# Shaping a minibinder against a phage-related protein

The target is a phage-related protein, or possibly one domain of it: MVEQILEERGNIYGDFNRQAKISQQLKQIVLEANPNITKHPPVAEGIEMILHKIARIANGKELYIENFRDIAGYAQLIADAIEHIEGAIDANVTYKTRGGEGWLSE

The starting minibinder: MTADEAIDSLLALLDELSRLGPDDPRRQEIEDLYAEHVSAYARDNLDEYDDLVDDLDDIVDADPDFLSSKGGRLYVLAAFYLRSAYRQIIAERR

Predicted structure:
């Protein structure tokens, strides 16, 4: 029991530093490849959150379904933000949603 | 001004932007005002950056429906703009 608790805590603390390094490396690769994403805060920051979840998956010992659900949530948020920002042409077009004309219009 | 109040102010500006047509010259004006508010807040509250990052991750981790709710998505979007401003100011202080 104590060994299992210490092993789990050691994994959490040690894995956190390794996870942070993986996350920083992933962000660096993306930004070096396309620095223009920094001109679009929801895209840049949303990608960073996705890469953070990918770093958790890469660093973890188990596949937590919530990491993938969070990735899907951030991806949808980014897509909606791009559609809203670039969809300034379509600001008056009713989107196909259960709730109405767009997620910011509620 | 608190971080929640700054996020609420940013949400109001984002809501205003969502109502403008694609060629409305006020879009750029609102984006500039948004950037000015965000930068001013971030400069005056730089020590809250780590708390903002930690709070956002904790909120999302604690509520599996947060990113699918309208309120949660707007909150995250506003926090993204604020976090981007912090990063820019931190990078400028090197």
């Amino acid at each position: 029991m104590v060994e299992q608790i210490l092993e789990e805590r050691g994994n959490i603390y040690g894995d956190f530093n390794r996870q942070a390094k993986i996350s920083q490396q992933l962000k660096q690769i993306v930004l070096e490849a396309n620095p223009n994403i920094t001109k679009h805060p929801p895209v840049a920051e949303g990608i960073e959150m996705i890469l953070h979840k990918i770093a958790r998956i890469a660093n973890g010992k188990e596949l937590y379904i919530e990491n993938f659900r969070d990735i899907a949530g951030y991806a949808q948020l980014i897509a909606d933000a791009i559609e809203h920002i670039e969809g300034a042409i379509d600001a008056n077009v009713t989107y196909k949603t259960r709730g109405g004309e767009g997620w910011l219009s509620e | 001004m608190t971080a929640d109040e700054a996020i609420d102010s940013l949400l109001a500006l984002l809501d205003e932007l969502s109502r403008l047509g694609p060629d409305d010259p006020r879009r750029q004006e609102i984006e500039d005002l948004y950037a000015e508010h965000v930068s001013a807040y971030a400069r005056d509250n730089l020590d809250e950056y780590d708390d903002l990052v930690d709070d956002l991750d904790d909120i999302v981790d604690a509520d599996p429906d947060f990113l699918s709710s309208k309120g949660g998505r707007l909150y995250v979007l506003a926090a993204f703009y604020l976090r981007s401003a912090y990063r820019q100011i931190i990078a400028e202080r090197r």

All structures and binding effects described here are computed predictions, and none has been measured.

## Helix 3 and the target's C-terminal stretch

Is the binder mutant carrying S18A, N45F and R73K predicted to bind less well than the starting design? No, it is predicted to bind better, and it becomes the running best. Arg73 lies against target Leu77 and pairs with target Asp80, whereas Lys73 gives up that salt bridge and touches target Leu77 and Leu104. Ala18 only grazes the target where Ser18 rested on it, and position 45 makes no lasting contact. Binder Tyr81 also gains a hydrogen bond to target Glu86. No single swap can take the credit.

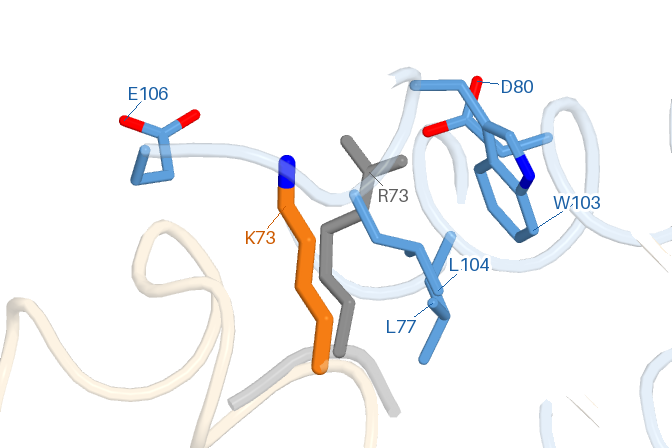
R73K is shown with the old side chain in gray, the new one in orange, and target Leu77, Asp80, Trp103, Leu104 and Glu106 in blue. Each close-up shows one of several predicted models, with close polar atoms joined by dashes; the description keeps to bonds found in a majority of the models.

## The salt bridges and the flanks of helix 3

Would I7A with D61S tighten or loosen the predicted grip on the target? Loosen it greatly, so neither is kept. Asp61, on binder helix 2, forms salt bridges with target Lys53 and Arg56, while Ile7 has no steady partner on the target. The mutant finds no reliable binding position, plausibly because a short, neutral serine cannot replace that charge pairing.

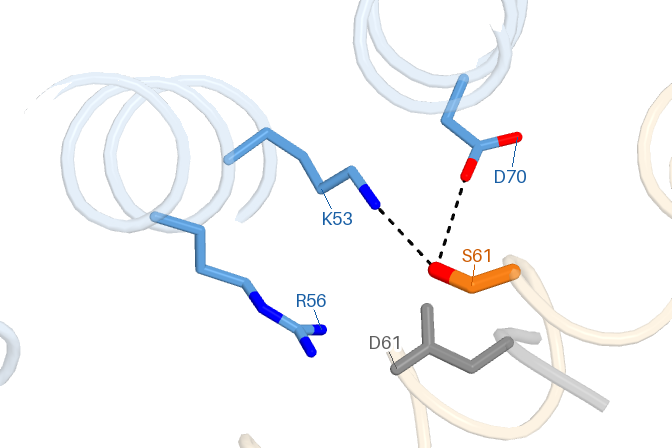
D61S is shown beside target Lys53, Arg56 and Asp70.

Is the mutant with D61S and R87K predicted to bind more strongly? No, it appears to bind far more weakly and is dropped. Arg87, late in binder helix 3, pairs with target Glu45 and Glu48, and lysine preserves its charge. The placement again becomes uncertain, which casts suspicion on the repeated D61S.

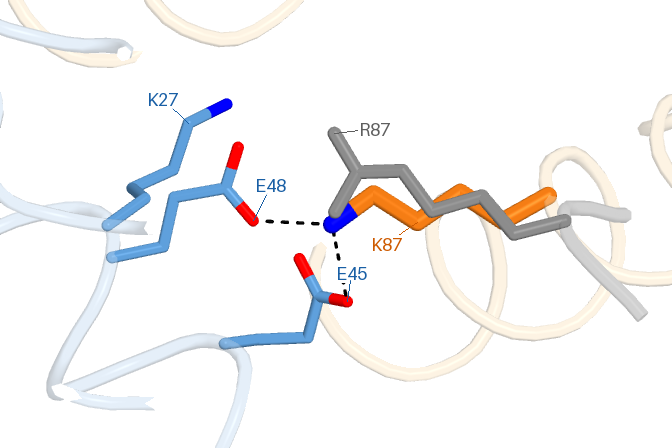
R87K is shown beside target Lys27, Glu45 and Glu48.

Is the mutant with K70W and Y81S expected to bind less well than the running best? Yes, less well, and it is set aside. Lys70 lies along target Leu104, Ser105 and Glu106, and the Tyr81 ring covers target Pro41 and Pro42 while hydrogen-bonding to Glu86. Neither replacement holds a steady contact, and the binder shifts. Either loss could be responsible.

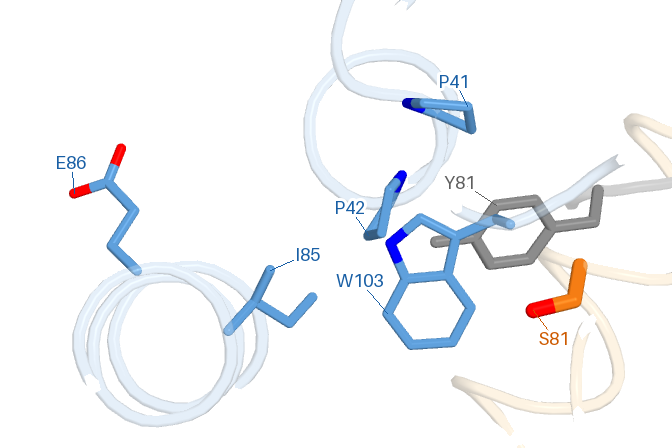
Y81S is shown with target Pro41, Pro42, Ile85, Glu86 and Trp103.

Would D61E with K73R tighten or loosen the modelled grip? Loosen it, so the running best stands. Glutamate keeps the charge facing target Lys53 and Arg56 but is one carbon longer, and K73R undoes the lysine that touches target Leu77 and Leu104. With no dependable model of this complex, the effects cannot be separated, though charge alone may not suffice at position 61.

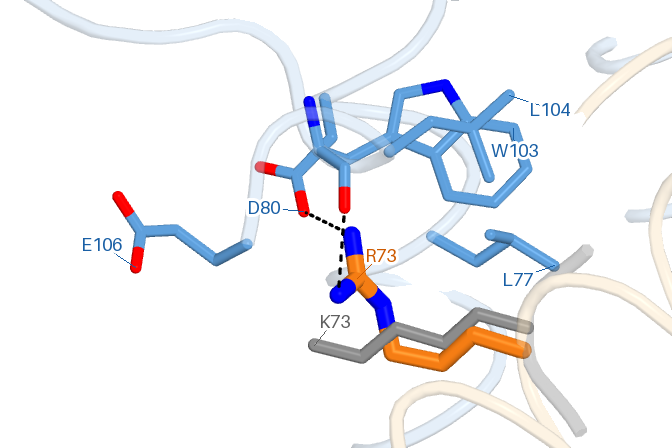
K73R is shown with target Leu77, Asp80, Trp103, Leu104 and Glu106.

## The nonpolar face of helix 3 and its neighbours

Is the mutant with I7A, R43E and V76T predicted to bind more strongly? No, it appears to bind more weakly and is not kept. Thr76 still meets target Leu77, as valine does, but brings a hydroxyl to a greasy contact. Positions 7 and 43 have no stable target contact before or after. Binder Lys70 lets go of target Leu104, and binder Arg83 loses its hydrogen bond to the backbone of target Glu45, so the cost may be partly indirect.

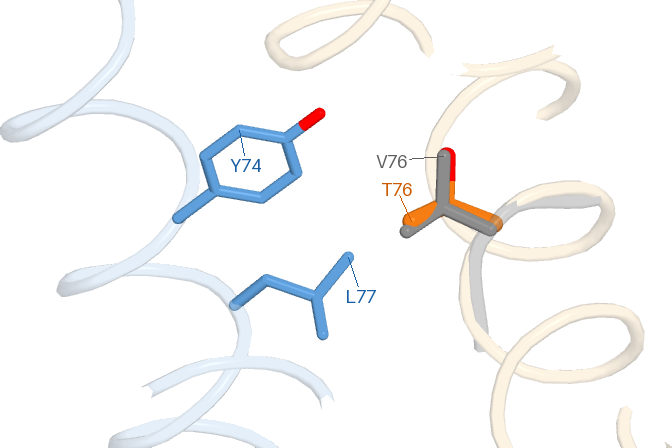
V76T is shown beside target Tyr74 and Leu77.

Is the mutant with D57N, V60Y and Y81N computed to bind less well than the running best? Yes, far less well, and it is discarded. Asp57 hydrogen-bonds to target His52 and pairs with Lys53 and Arg56, using a charge that asparagine lacks. V60Y adds bulk against target Tyr74, and Y81N removes the ring over the target's prolines. Any of these could explain why no convincing complex emerges.

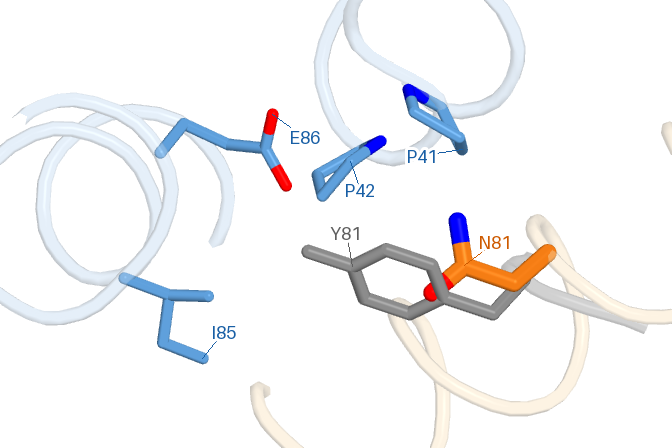
Y81N is overlaid on the earlier design's pose, with target Pro41, Pro42, Ile85 and Glu86.

Would L77A, F80M and R87K tighten or loosen the predicted grip? Loosen it sharply, and none carries forward. Binder Leu77 touches target Pro42, and binder Phe80 spreads across target Pro42, Glu45, Gly46, Met49 and Tyr74. The mutant cannot be placed reliably. Trimming the leucine and replacing the flat ring with a flexible chain probably hollows out this patch, while Lys87 at least retains its charge.

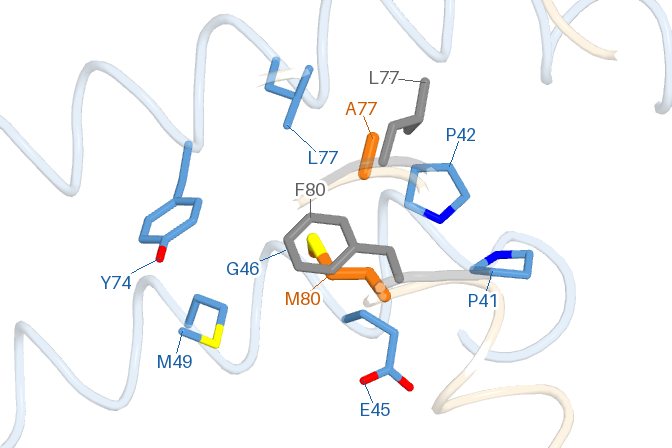
F80M and L77A are overlaid on the earlier design's pose, with target Pro42, Gly46, Met49 and Tyr74 among the residues drawn.

Is the mutant with E31P and D61M predicted to bind more strongly? No, it appears far weaker and is dropped. Methionine cannot form Asp61's salt bridges to target Lys53 and Arg56. Glu31 rests on target Ile89, and a proline there may also distort binder helix 2. Where the mutant would sit is unclear.

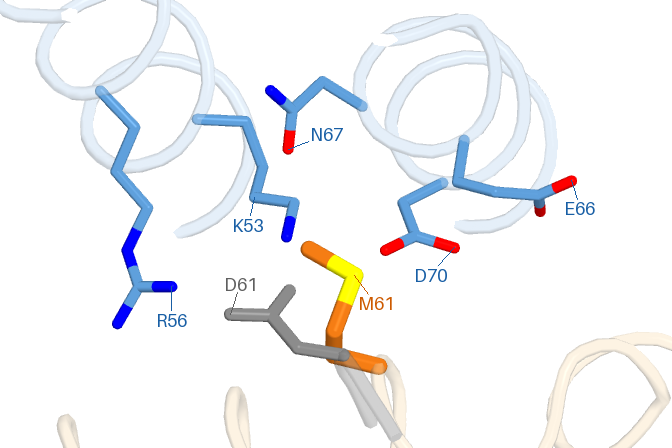
D61M is shown with target Lys53, Arg56, Glu66, Asn67 and Asp70.

Is the mutant with L14F, R27E and K70R expected to bind less well than the running best? Yes, by a wide margin, so it is left behind. Arg27 hydrogen-bonds to the backbone of target Ile85, a bond that a glutamate side chain cannot donate. The other swaps enlarge Leu14, which grazes the same isoleucine, and Lys70, which lines the target's tail. The new contacts are too uncertain to identify a cause.

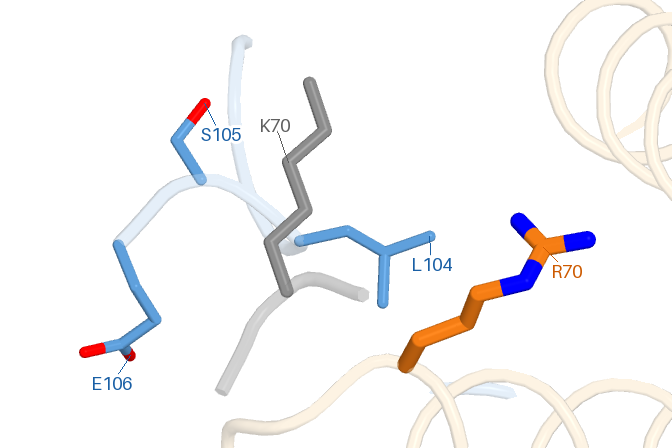
K70R is overlaid on the earlier design's pose, with target Leu104, Ser105 and Glu106.

Would L17E, P64A and F80I tighten or loosen the computed grip? Loosen it greatly, leaving the running best unchanged. L17E puts a charge where leucine meets target Ile85, and P64A may relax a binder loop that only skims the target. Branched isoleucine probably cannot lie over target Gly46 and Met49 as Phe80 does, though there is no trustworthy pose to confirm this.

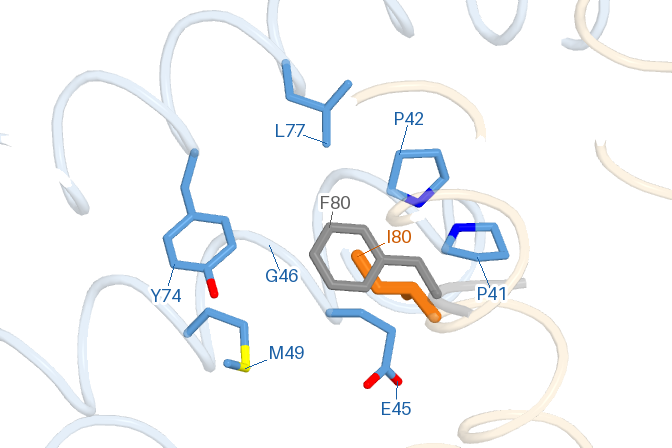
F80I is overlaid on the earlier design's pose, near target Pro42, Glu45, Gly46, Met49 and Tyr74.

Is the mutant with S69A and F80L predicted to bind more strongly? No, it appears to bind far more weakly and is not kept. Ser69 is a loop residue with no lasting target contact, so the loss of a well-defined complex more likely stems from position 80. Leucine is nonpolar too, which suggests that the ring's size and flatness matter.

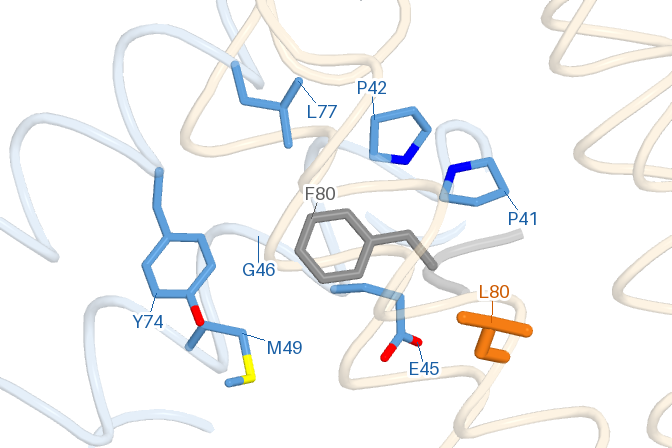
F80L is overlaid on the earlier design's pose, near target Pro42, Glu45, Gly46, Met49 and Tyr74.

## The supporting helices, the loop and the charged contacts

Is the mutant with L33E, Y49I and R87K predicted to bind less well than the running best? No, it is predicted to bind better and takes its place. Lys87 keeps arginine's salt bridges to target Glu45 and Glu48 and also nestles against Glu45, while binder Tyr81 gains contact with target Ile85. Positions 33 and 49 hold no steady target contact, and the source of the gain is unresolved. Still, R87K looks tolerable, so its earlier companions probably caused those losses.

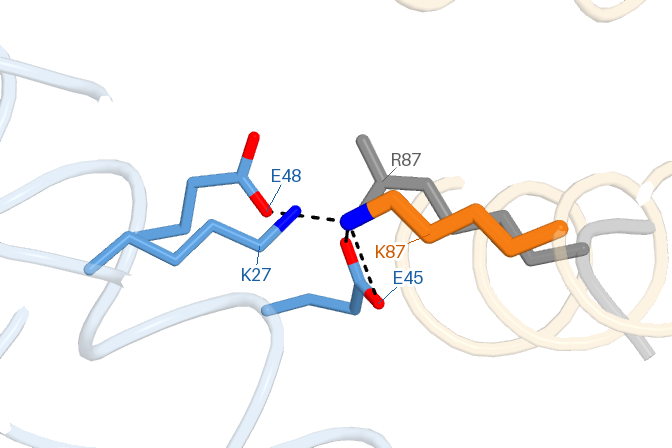
R87K is shown with target Lys27, Glu45 and Glu48.

Would L14I with L56F tighten or loosen the modelled grip? Loosen it a great deal, and both are dropped. Position 14 trades a faint touch on target Ile85 for one on Trp103, and Phe56 meets target Met49 as leucine does. The binder shifts, however, and its Arg27, Leu77 and Tyr81 lose their hold on target Ile85. The altered side-chain shapes may be nudging the helices out of position.

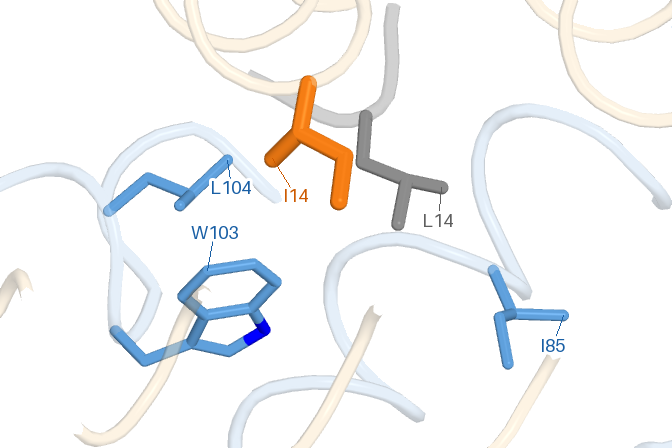
L14I is shown with target Ile85, Trp103 and Leu104.

Is the mutant with D61N, L67I and K70I predicted to bind more strongly? No, it appears far weaker and is set aside. Asparagine has roughly Asp61's shape but no charge for target Lys53 and Arg56. L67I reshapes the loop residue lying on target Gly73 and Tyr74, and K70I removes the lysine that hydrogen-bonds to the backbone of target Leu104. The resulting arrangement is uncertain, and each swap may contribute.

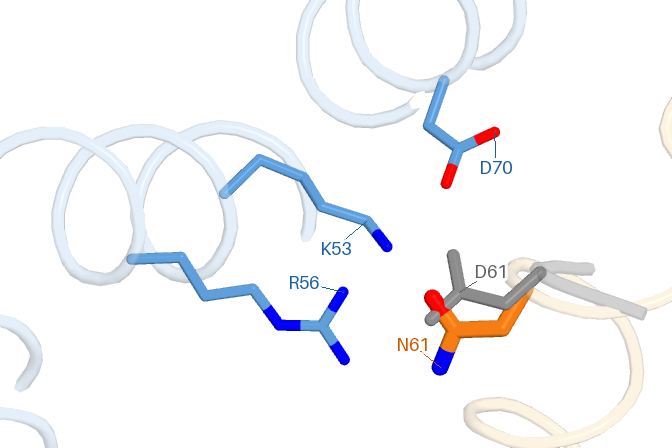
D61N is overlaid on the earlier design's pose, with target Lys53, Arg56 and Asp70.

Is the mutant with D61Q, F80L and R83Y expected to bind less well than the running best? Yes, far less well, and it is discarded. It gives up Asp61's charge and Phe80's ring, along with the arginine that holds target Glu45 by a salt bridge and a backbone hydrogen bond. No credible binding position remains, plausibly because polar and nonpolar anchors go together.

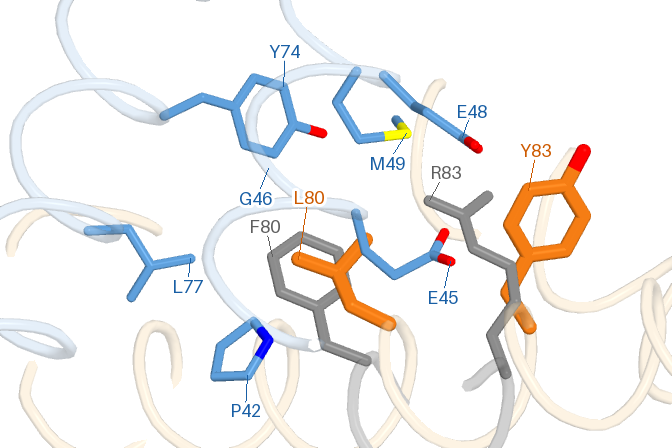
F80L and R83Y are shown with target Pro42, Glu45, Gly46, Glu48, Met49, Tyr74 and Leu77.

Would L11A with F66Y tighten or loosen the predicted grip? Tighten it, and both swaps are kept. Neither position 11, in helix 1, nor position 66, in the loop, steadily touches the target before or after. Binder Lys73 picks up contact with target Leu104, while binder Leu77 loses target Ile85. These contacts do not clearly explain the gain.

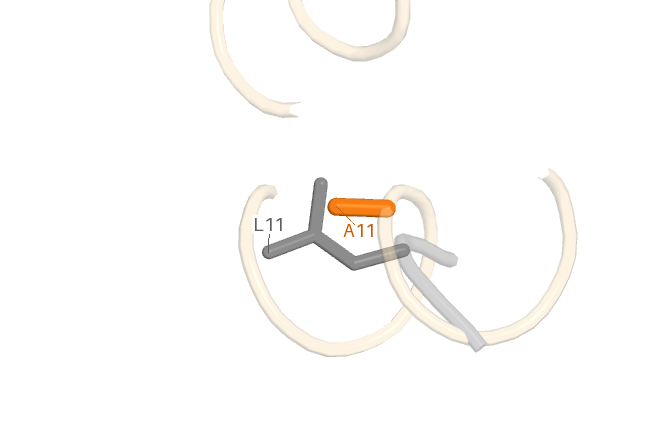
L11A is shown with no target residue close enough to be drawn.

## The whole interface

This last mutant is the overall best and is predicted to bind far better than the start, with a confidently modelled interface. It carries L11A, S18A, L33E, N45F, Y49I, F66Y, R73K and R87K.

Its sequence: MTADEAIDSLAALLDELARLGPDDPRRQEIEDEYAEHVSAYARDFLDEIDDLVDDLDDIVDADPDYLSSKGGKLYVLAAFYLRSAYKQIIAERR

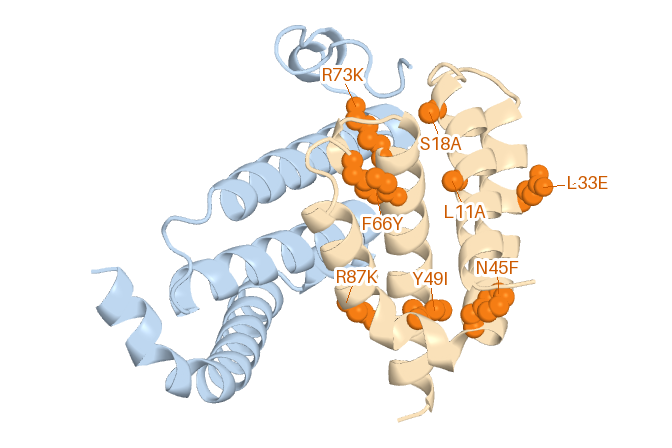
The final complex shows the target in pale blue and the binder in pale orange, with side chains that differ from the start as orange spheres.

What does this target want from a binder? Because swaps always come in groups, each preference is an inference. The predictions favor a nonpolar face on helix 3, with an aromatic Phe80 over target Gly46, Met49 and Tyr74, and Tyr81 covering target Pro41 and Pro42 while hydrogen-bonding to Glu86. Binder Val76 and Leu77 extend that face, supported by Leu67 in the loop and by Leu14 and Leu17 against target Ile85.

Around this patch, the predictions favor complementary charges. Binder Asp57 and Asp61 meet target Lys53 and Arg56, binder Arg83 meets target Glu45, and a lysine or arginine at position 87 meets target Glu45 and Glu48. Binder Lys70 and Lys73 line the target's tail, and binder Arg27 reaches the target backbone at His84 and Ile85.

The predictions weigh against neutralizing or lengthening binder Asp61, replacing its Phe80 or Tyr81 with nonaromatic side chains, and putting polar groups into greasy contacts. They also suggest that positions outside the interface are worth exploring, since every improved mutant includes at least one such swap.